The binder covered a largely hydrophobic surface, bordered by charged residues, on the helices and terminal loops of the PAH domain of the Caenorhabditis elegans paired amphipathic helix protein sin-3. All structures and binding effects described here were computed, not measured.

Target sequence: GPPRVDEALAYLRVIKSTFSSDVPVYHRFLEIMKDFRAQRIETPDVIEQVAELLYDSPELVLGFNTFLPTG

Starting 79-residue minibinder: MEELEEEIRETEREIKAMKREIEELDEEYEEEIAGASPGERARLEERWRFQGFNRLVELDDMEDRLEELKEELEKAKKQ

Here is the predicted structure of the unmutated complex.
């Protein structure tokens, strides 16, 4: 079924906590999501940009994959 | 002061609009999945999962912004 709200919010809490001292990283993540909603980028672009952004946090990259469509 | 209060009201309206958009996505999902084959159901679930996650991220950001604005207003009132 659709993603559970609690799962999505739990992931967001981890990202916000991880980058609480590096606010530009969190804001960049938000911009990637806004770009997708506005149809300025597509899923492959999101994957690439999130992976680049969270390069030093492989656990966060893996957690993000759980919300991605297959393909 | 009045500018902060107006910005708070605008942000509250945006939050309400986003919550309605999320509800509409859920309704559209339910309508599409009702007639879907098992294979179509899997594709619909994946598509709607990311769209829902995407909106929840923006909603959370709007709520963070609202909290910041209310803190600024409280500080302004104490001066």
């Amino acid at each position: 079924g659709p993603p559970r709200v609690d799962e999505a919010l739990a992931y967001l809490r981890v990202i916000k906590s991880t980058f609480s001292s590096d606010v530009p990283v969190y804001h960049r993540f938000l911009e990637i999501m806004k770009d997708f909603r506005a149809q300025r980028i597509e899923t492959p672009d999101v994957i690439e940009q999130v992976a680049e952004l969270l390069y030093d946090s492989p656990e966060l990259v893996l957690g993000f994959n759980t919300f991605l469509p297959t393909g | 002061m009045e500018e902060l209060e107006e910005e708070i009201r605008e942000t509250e309206r945006e939050i309400k609009a986003m919550k309605r958009e999320i509800e509409e996505l859920d309704e559209e999902y339910e309508e599409e999945i009702a007639g879907a084959s098992p294979g179509e159901r899997a594709r619909l679930e994946e598509r709607w999962r990311f769209q829902g996650f995407n909106r929840l991220v923006e909603l959370d950001d709007m709520e963070d912004r609202l909290e910041e604005l209310k803190e600024e207003l409280e500080k302004a009132k104490k001066q």

The binder's second helix supplied most of the interface. Each step altered the parent sequence, the best design up to that point, and only predicted improvements were carried forward. Substituted residues belong to the binder, and their contact partners to the target.

Step 1 introduced E7K+E46D. Binder E7, in the first helix, had no stable target contact, whereas E46, in the second, touched P69 and hydrogen-bonded to T70. The change seemed to do nothing to predicted binding. D46 kept these contacts and K7 made none, suggesting that a shorter acid could still reach the target loop.

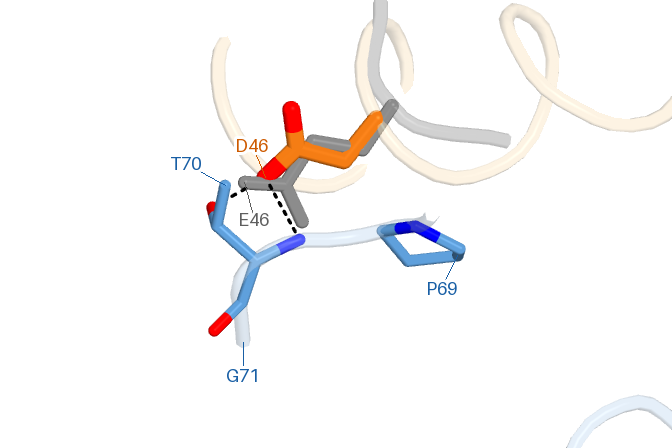
E46D near target P69, T70 and G71, with the old side chain gray, the new one orange and target residues blue. Here and below, any dashes link polar atoms that lie close in one sampled model; the description keeps to bonds found in a majority of the models.

In step 2, Y29W enlarged a first-helix residue that only grazed target G1. The variant looked like neither a better nor a worse binder in the model. W29 lay against G1 and P2, but contact with a presumably mobile terminus may have been worth little.

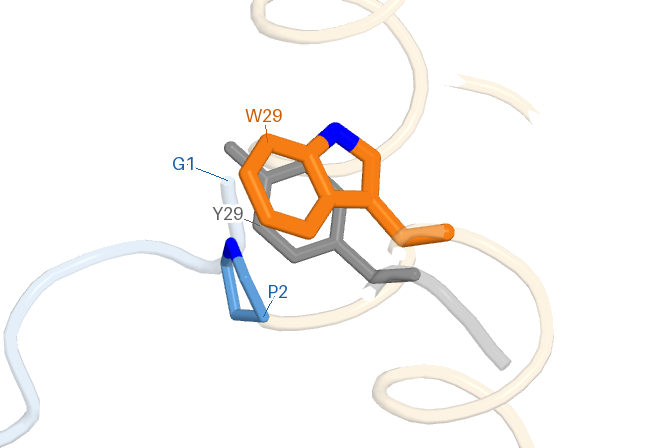
Y29W near target G1 and P2.

Step 3, D64W, replaced a second-helix acid that formed a salt bridge with target K16. For predicted binding, it was slightly detrimental. The indole rested on K16 and Y26, which probably did not quite repay the loss of the ion pair.

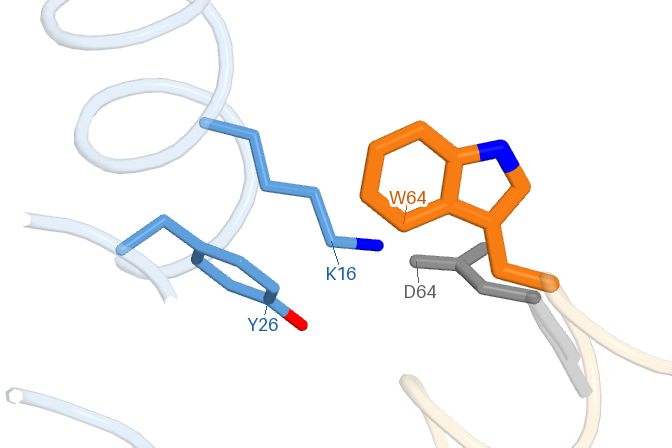
D64W with target K16 and Y26.

In step 4, R55I removed an arginine that lay against target R37. The modelled complex remained about as stable as before. I55 scarcely reached R37, so any relief of charge repulsion may have been offset by lost packing.

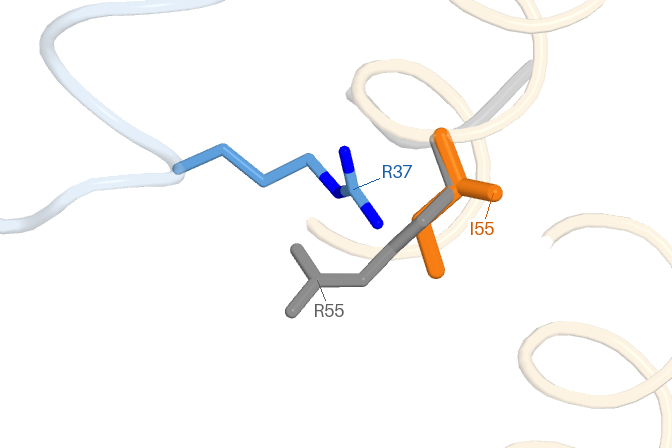
R55I beside target R37.

Step 5 made N54V, midway along the second helix, where the asparagine touched target F36 and hydrogen-bonded to the backbone of M33. The variant was predicted to bind far more strongly and became the parent sequence. V54 nestled against M33, F36 and R37, and binder F53 also reached M33. A compact nonpolar side chain probably suited this site better than an amide, whose hydrogen bond may not have repaid the cost of shedding water.

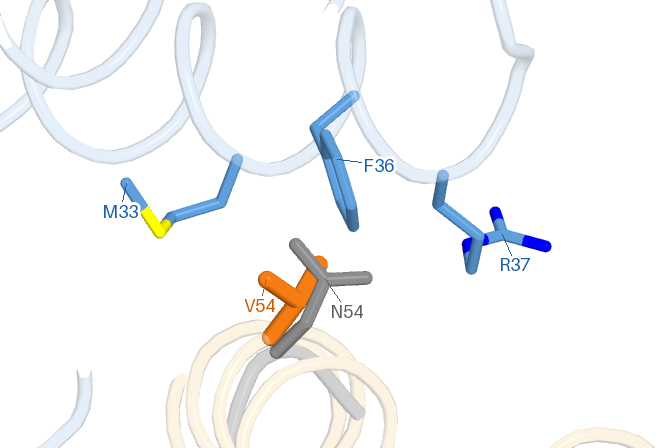
N54V with target M33, F36 and R37.

Step 6 combined I22D+D61F. I22, in the first helix, had no persistent target contact, while D61 touched L30 and hydrogen-bonded to Y26. The change seemed to hurt predicted binding. F61 met Y26, H27 and L30 without the hydrogen bond, and D22 stayed off the target. Either the lost bond or a new charge within the binder's fold could have been responsible.

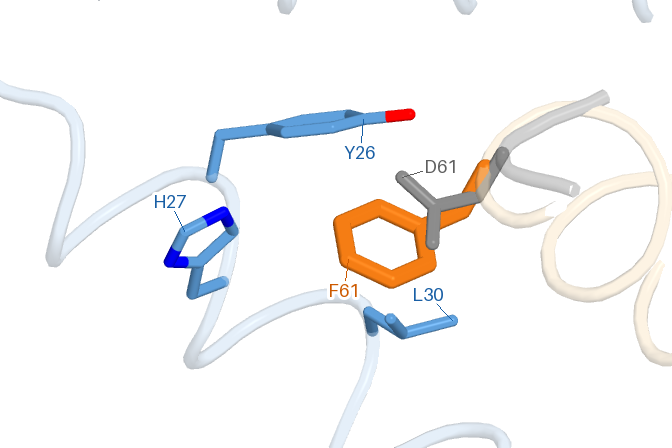
D61F with target Y26, H27 and L30.

In step 7, Q51Y replaced a glutamine resting on target F36. The modelled variant looked no better or worse than the parent sequence. Y51 also touched only F36, so the larger ring apparently added little.

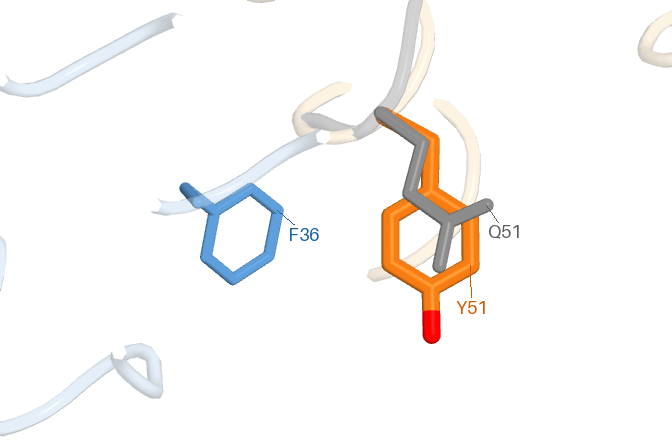
Q51Y beside target F36.

Step 8 tested I22Q, at a position without a lasting target contact. The substitution was detrimental to predicted binding. Q22 likewise made no stable contact, so the effect was probably indirect: isoleucine may help hold the binder's helices together, a role that neither glutamine nor the earlier aspartate would fill well.

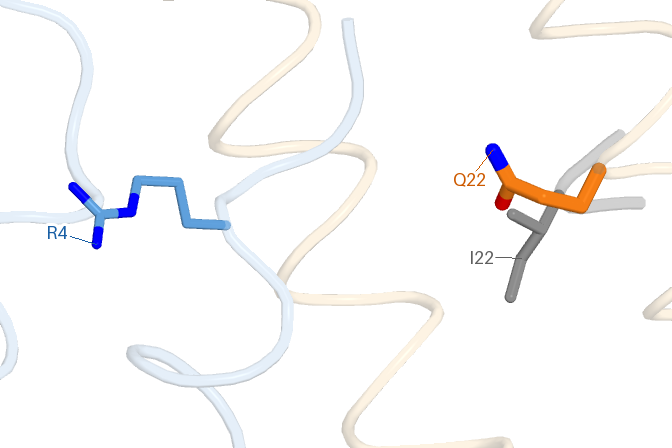
I22Q shown with target R4.

In step 9, V57I added one carbon to a side chain touching target L12, F29 and M33. The computed complex held about as well as before. I57 kept all three partners, suggesting that the site tolerated the extra bulk without rewarding it.

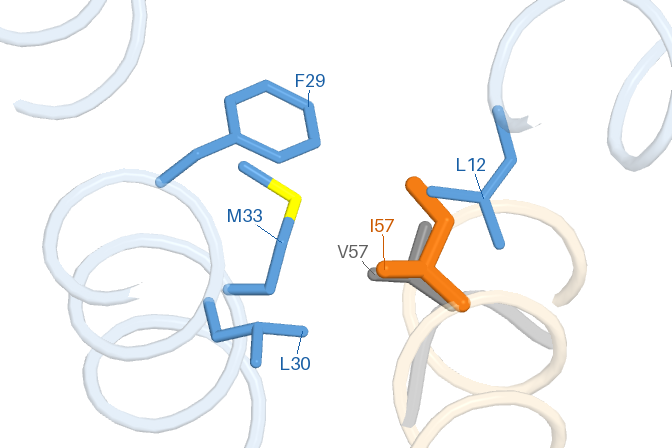
V57I among target L12, F29, L30 and M33.

Step 10 introduced V54W+L56R, where V54 had contacted target M33, F36 and R37, and L56 had contacted V5. The variant was expected to bind far less strongly. It could not be placed reliably on the target, so contacts offered no explanation, although added bulk and added charge on a nonpolar face were both plausible causes.

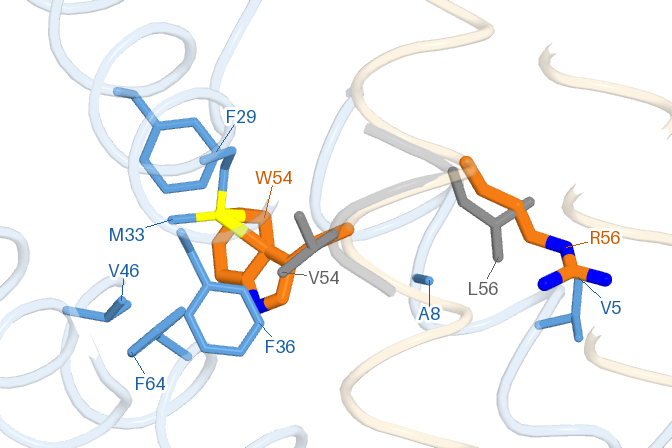
V54W+L56R shown with target V5, A8, F29, M33, F36, V46 and F64.

In step 11, V54L lengthened the valine lying against target M33, F36 and R37. The change appeared to hurt predicted binding severely. L54 touched the same residues, but binder M18, Q51 and F53 lost their contacts with R37, F36 and M33, respectively. The longer side chain may have held its neighbors away from the target.

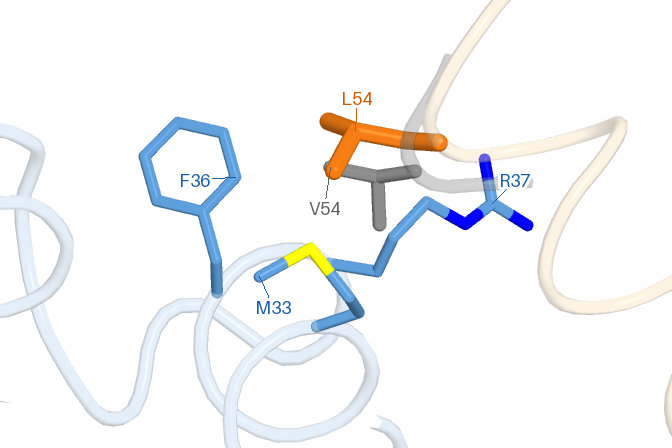
V54L with target M33, F36 and R37.

Step 12, E58Y, replaced a glutamate that lay along target K34 and formed a salt bridge with R37. In the model, the variant looked like a far worse binder than the parent sequence. Y58 retained only packing against R37, and binder D61 lost its hydrogen bond to Y26. The rigid ring probably fitted too poorly to compensate for the missing charge pair.

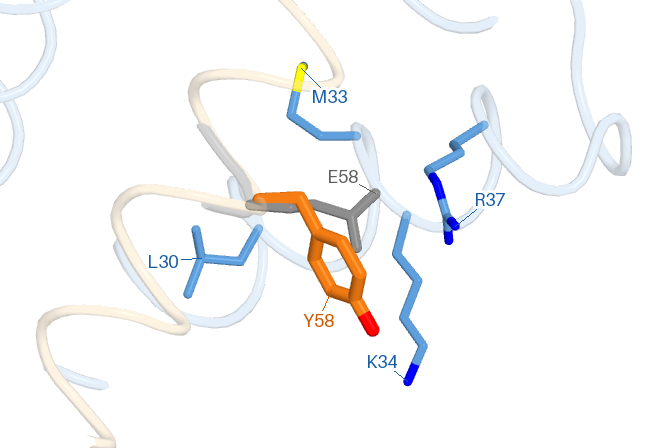
E58Y near target L30, M33, K34 and R37.

Step 13 combined E58L+D61H, removing the acid that contacted target K34 and R37 and the acid that contacted Y26 and L30. The pair was beneficial for predicted binding and was carried forward. L58 reached M33 as well as K34 and R37, while H61 touched only L30. Leucine may have matched the methionine and the aliphatic stems of the two basic residues, but neither substitution was tested alone.

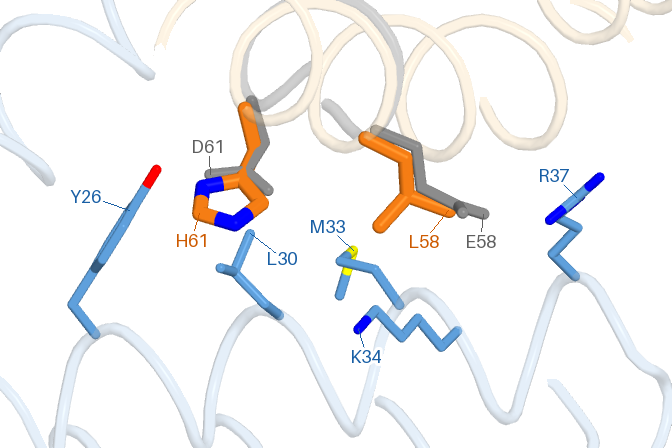
E58L+D61H with target Y26, L30, M33, K34 and R37.

In step 14, L58F exchanged the leucine now touching target M33, K34 and R37. Owing to this substitution, the modelled complex weakened. F58 had the same partners, so the contacts did not explain the loss, though the tyrosine result also suggested that aromatic rings fitted poorly here.

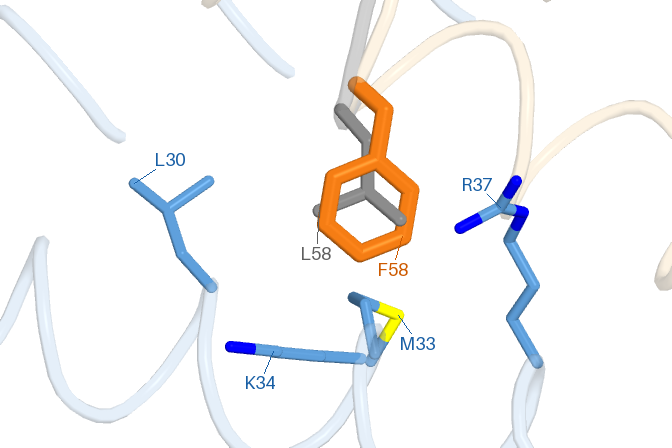
L58F near target L30, M33, K34 and R37.

Step 15 made V54W alone, where valine contacted target M33 and F36. According to the prediction, the variant bound less strongly. W54 touched F36 and R37 but not M33, and binder E46 and F50 lost some of their target contacts. The large indole probably shifted the helix from its seat.

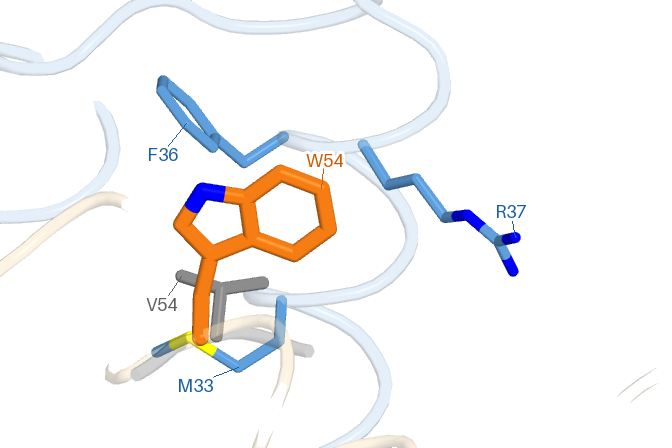
V54W with target M33, F36 and R37.

In step 16, D60I replaced an aspartate that touched target L12 and formed a salt bridge with K16. The change seemed to help predicted binding slightly and was retained. I60 covered A8, L9 and L12, although binder V57 lost contact with F29 and M33. The added nonpolar coverage apparently just outweighed those losses and the missing salt bridge.

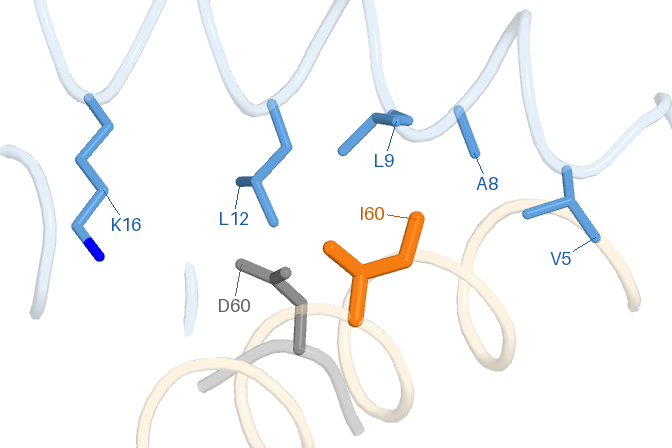
D60I near target V5, A8, L9, L12 and K16.

Step 17 applied V54W to the updated parent sequence, in which valine still touched target M33 and F36. The modelled variant looked like a far worse binder. This time W54 sat among Y11, F29, M33 and F64, while binder F50 and F53 both lost contact with F64. The indole seemingly competed for space that these phenylalanines already used well.

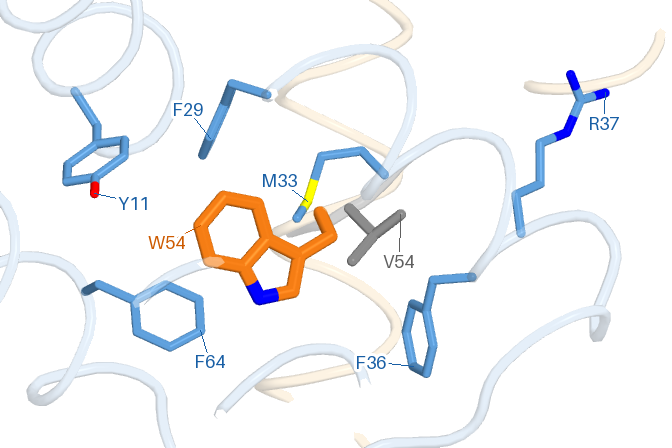
V54W among target Y11, F29, M33, F36, R37 and F64.

In step 18, H61F replaced a histidine that by then touched target Y26 and L30 and hydrogen-bonded to Y26. For computed binding, it was detrimental. F61 kept the packing but could not form the hydrogen bond, suggesting that a polar group mattered here, consistent with step 6.

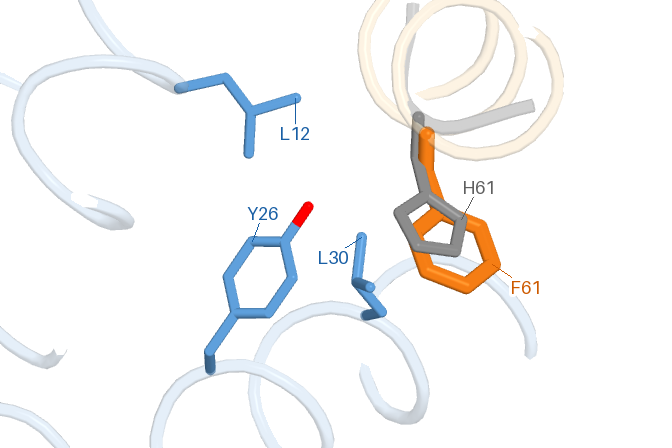
H61F near target L12, Y26 and L30.

Step 19, Q51H, altered the glutamine lying against target F36. The predicted complex strengthened, and the substitution was kept. H51 still touched F36, while target R4 gained a salt bridge with binder D26 and packing from W48 and L56. Those R4 contacts had also appeared with the unfavorable H61F, and tyrosine at position 51 had been neutral, so the contacts left the gain unexplained.

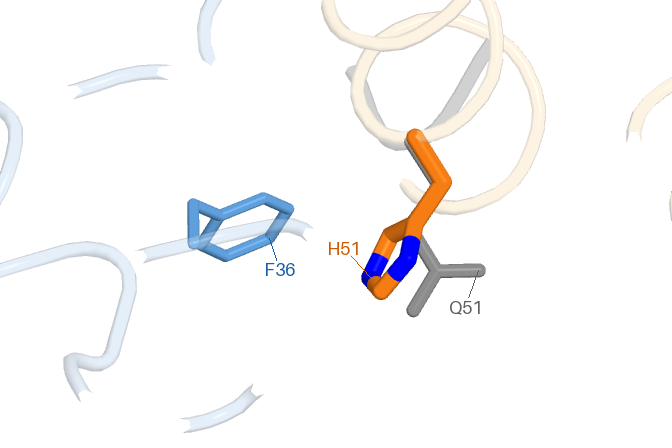
Q51H beside target F36.

The best design overall carried Q51H+N54V+E58L+D60I+D61H. It was predicted to bind far better than the starting design, with a confidently modelled interface.

Final sequence: MEELEEEIRETEREIKAMKREIEELDEEYEEEIAGASPGERARLEERWRFHGFVRLVLLIHMEDRLEELKEELEKAKKQ

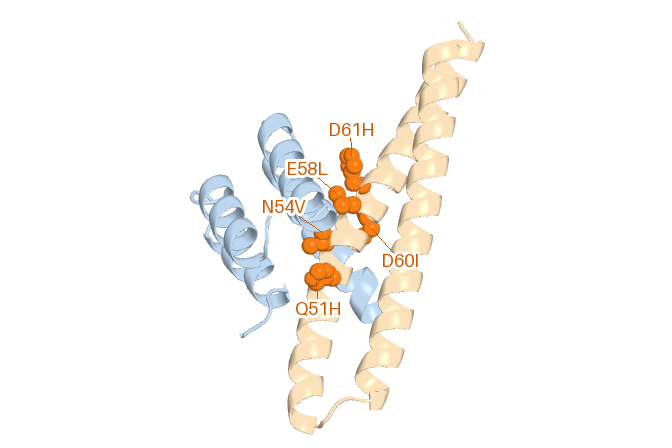
The final complex, with the target pale blue, the binder pale orange and side chains that differ from the start as orange spheres.

The predictions favored a helix with a closely fitted nonpolar face. Binder F50 and F53, which were never varied, lay against the target's aromatic residues, including F64 and F67. Position 54 called for compact valine against M33 and F36, position 57 accepted valine or isoleucine against L12, and isoleucine at 60 gave a slight advantage over aspartate. Leucine at 58 was favored together with histidine at 61, which could hydrogen-bond to target Y26. Around this face, the predictions preferred histidine at 51, aspartate at 64 opposite target K16, and isoleucine at 22 in the supporting helix. They disfavored asparagine, leucine or tryptophan at 54, tyrosine or phenylalanine at 58, phenylalanine at 61 and polar residues at 22, suggesting that hydrophobicity paid only where the side chain's size and shape matched the site.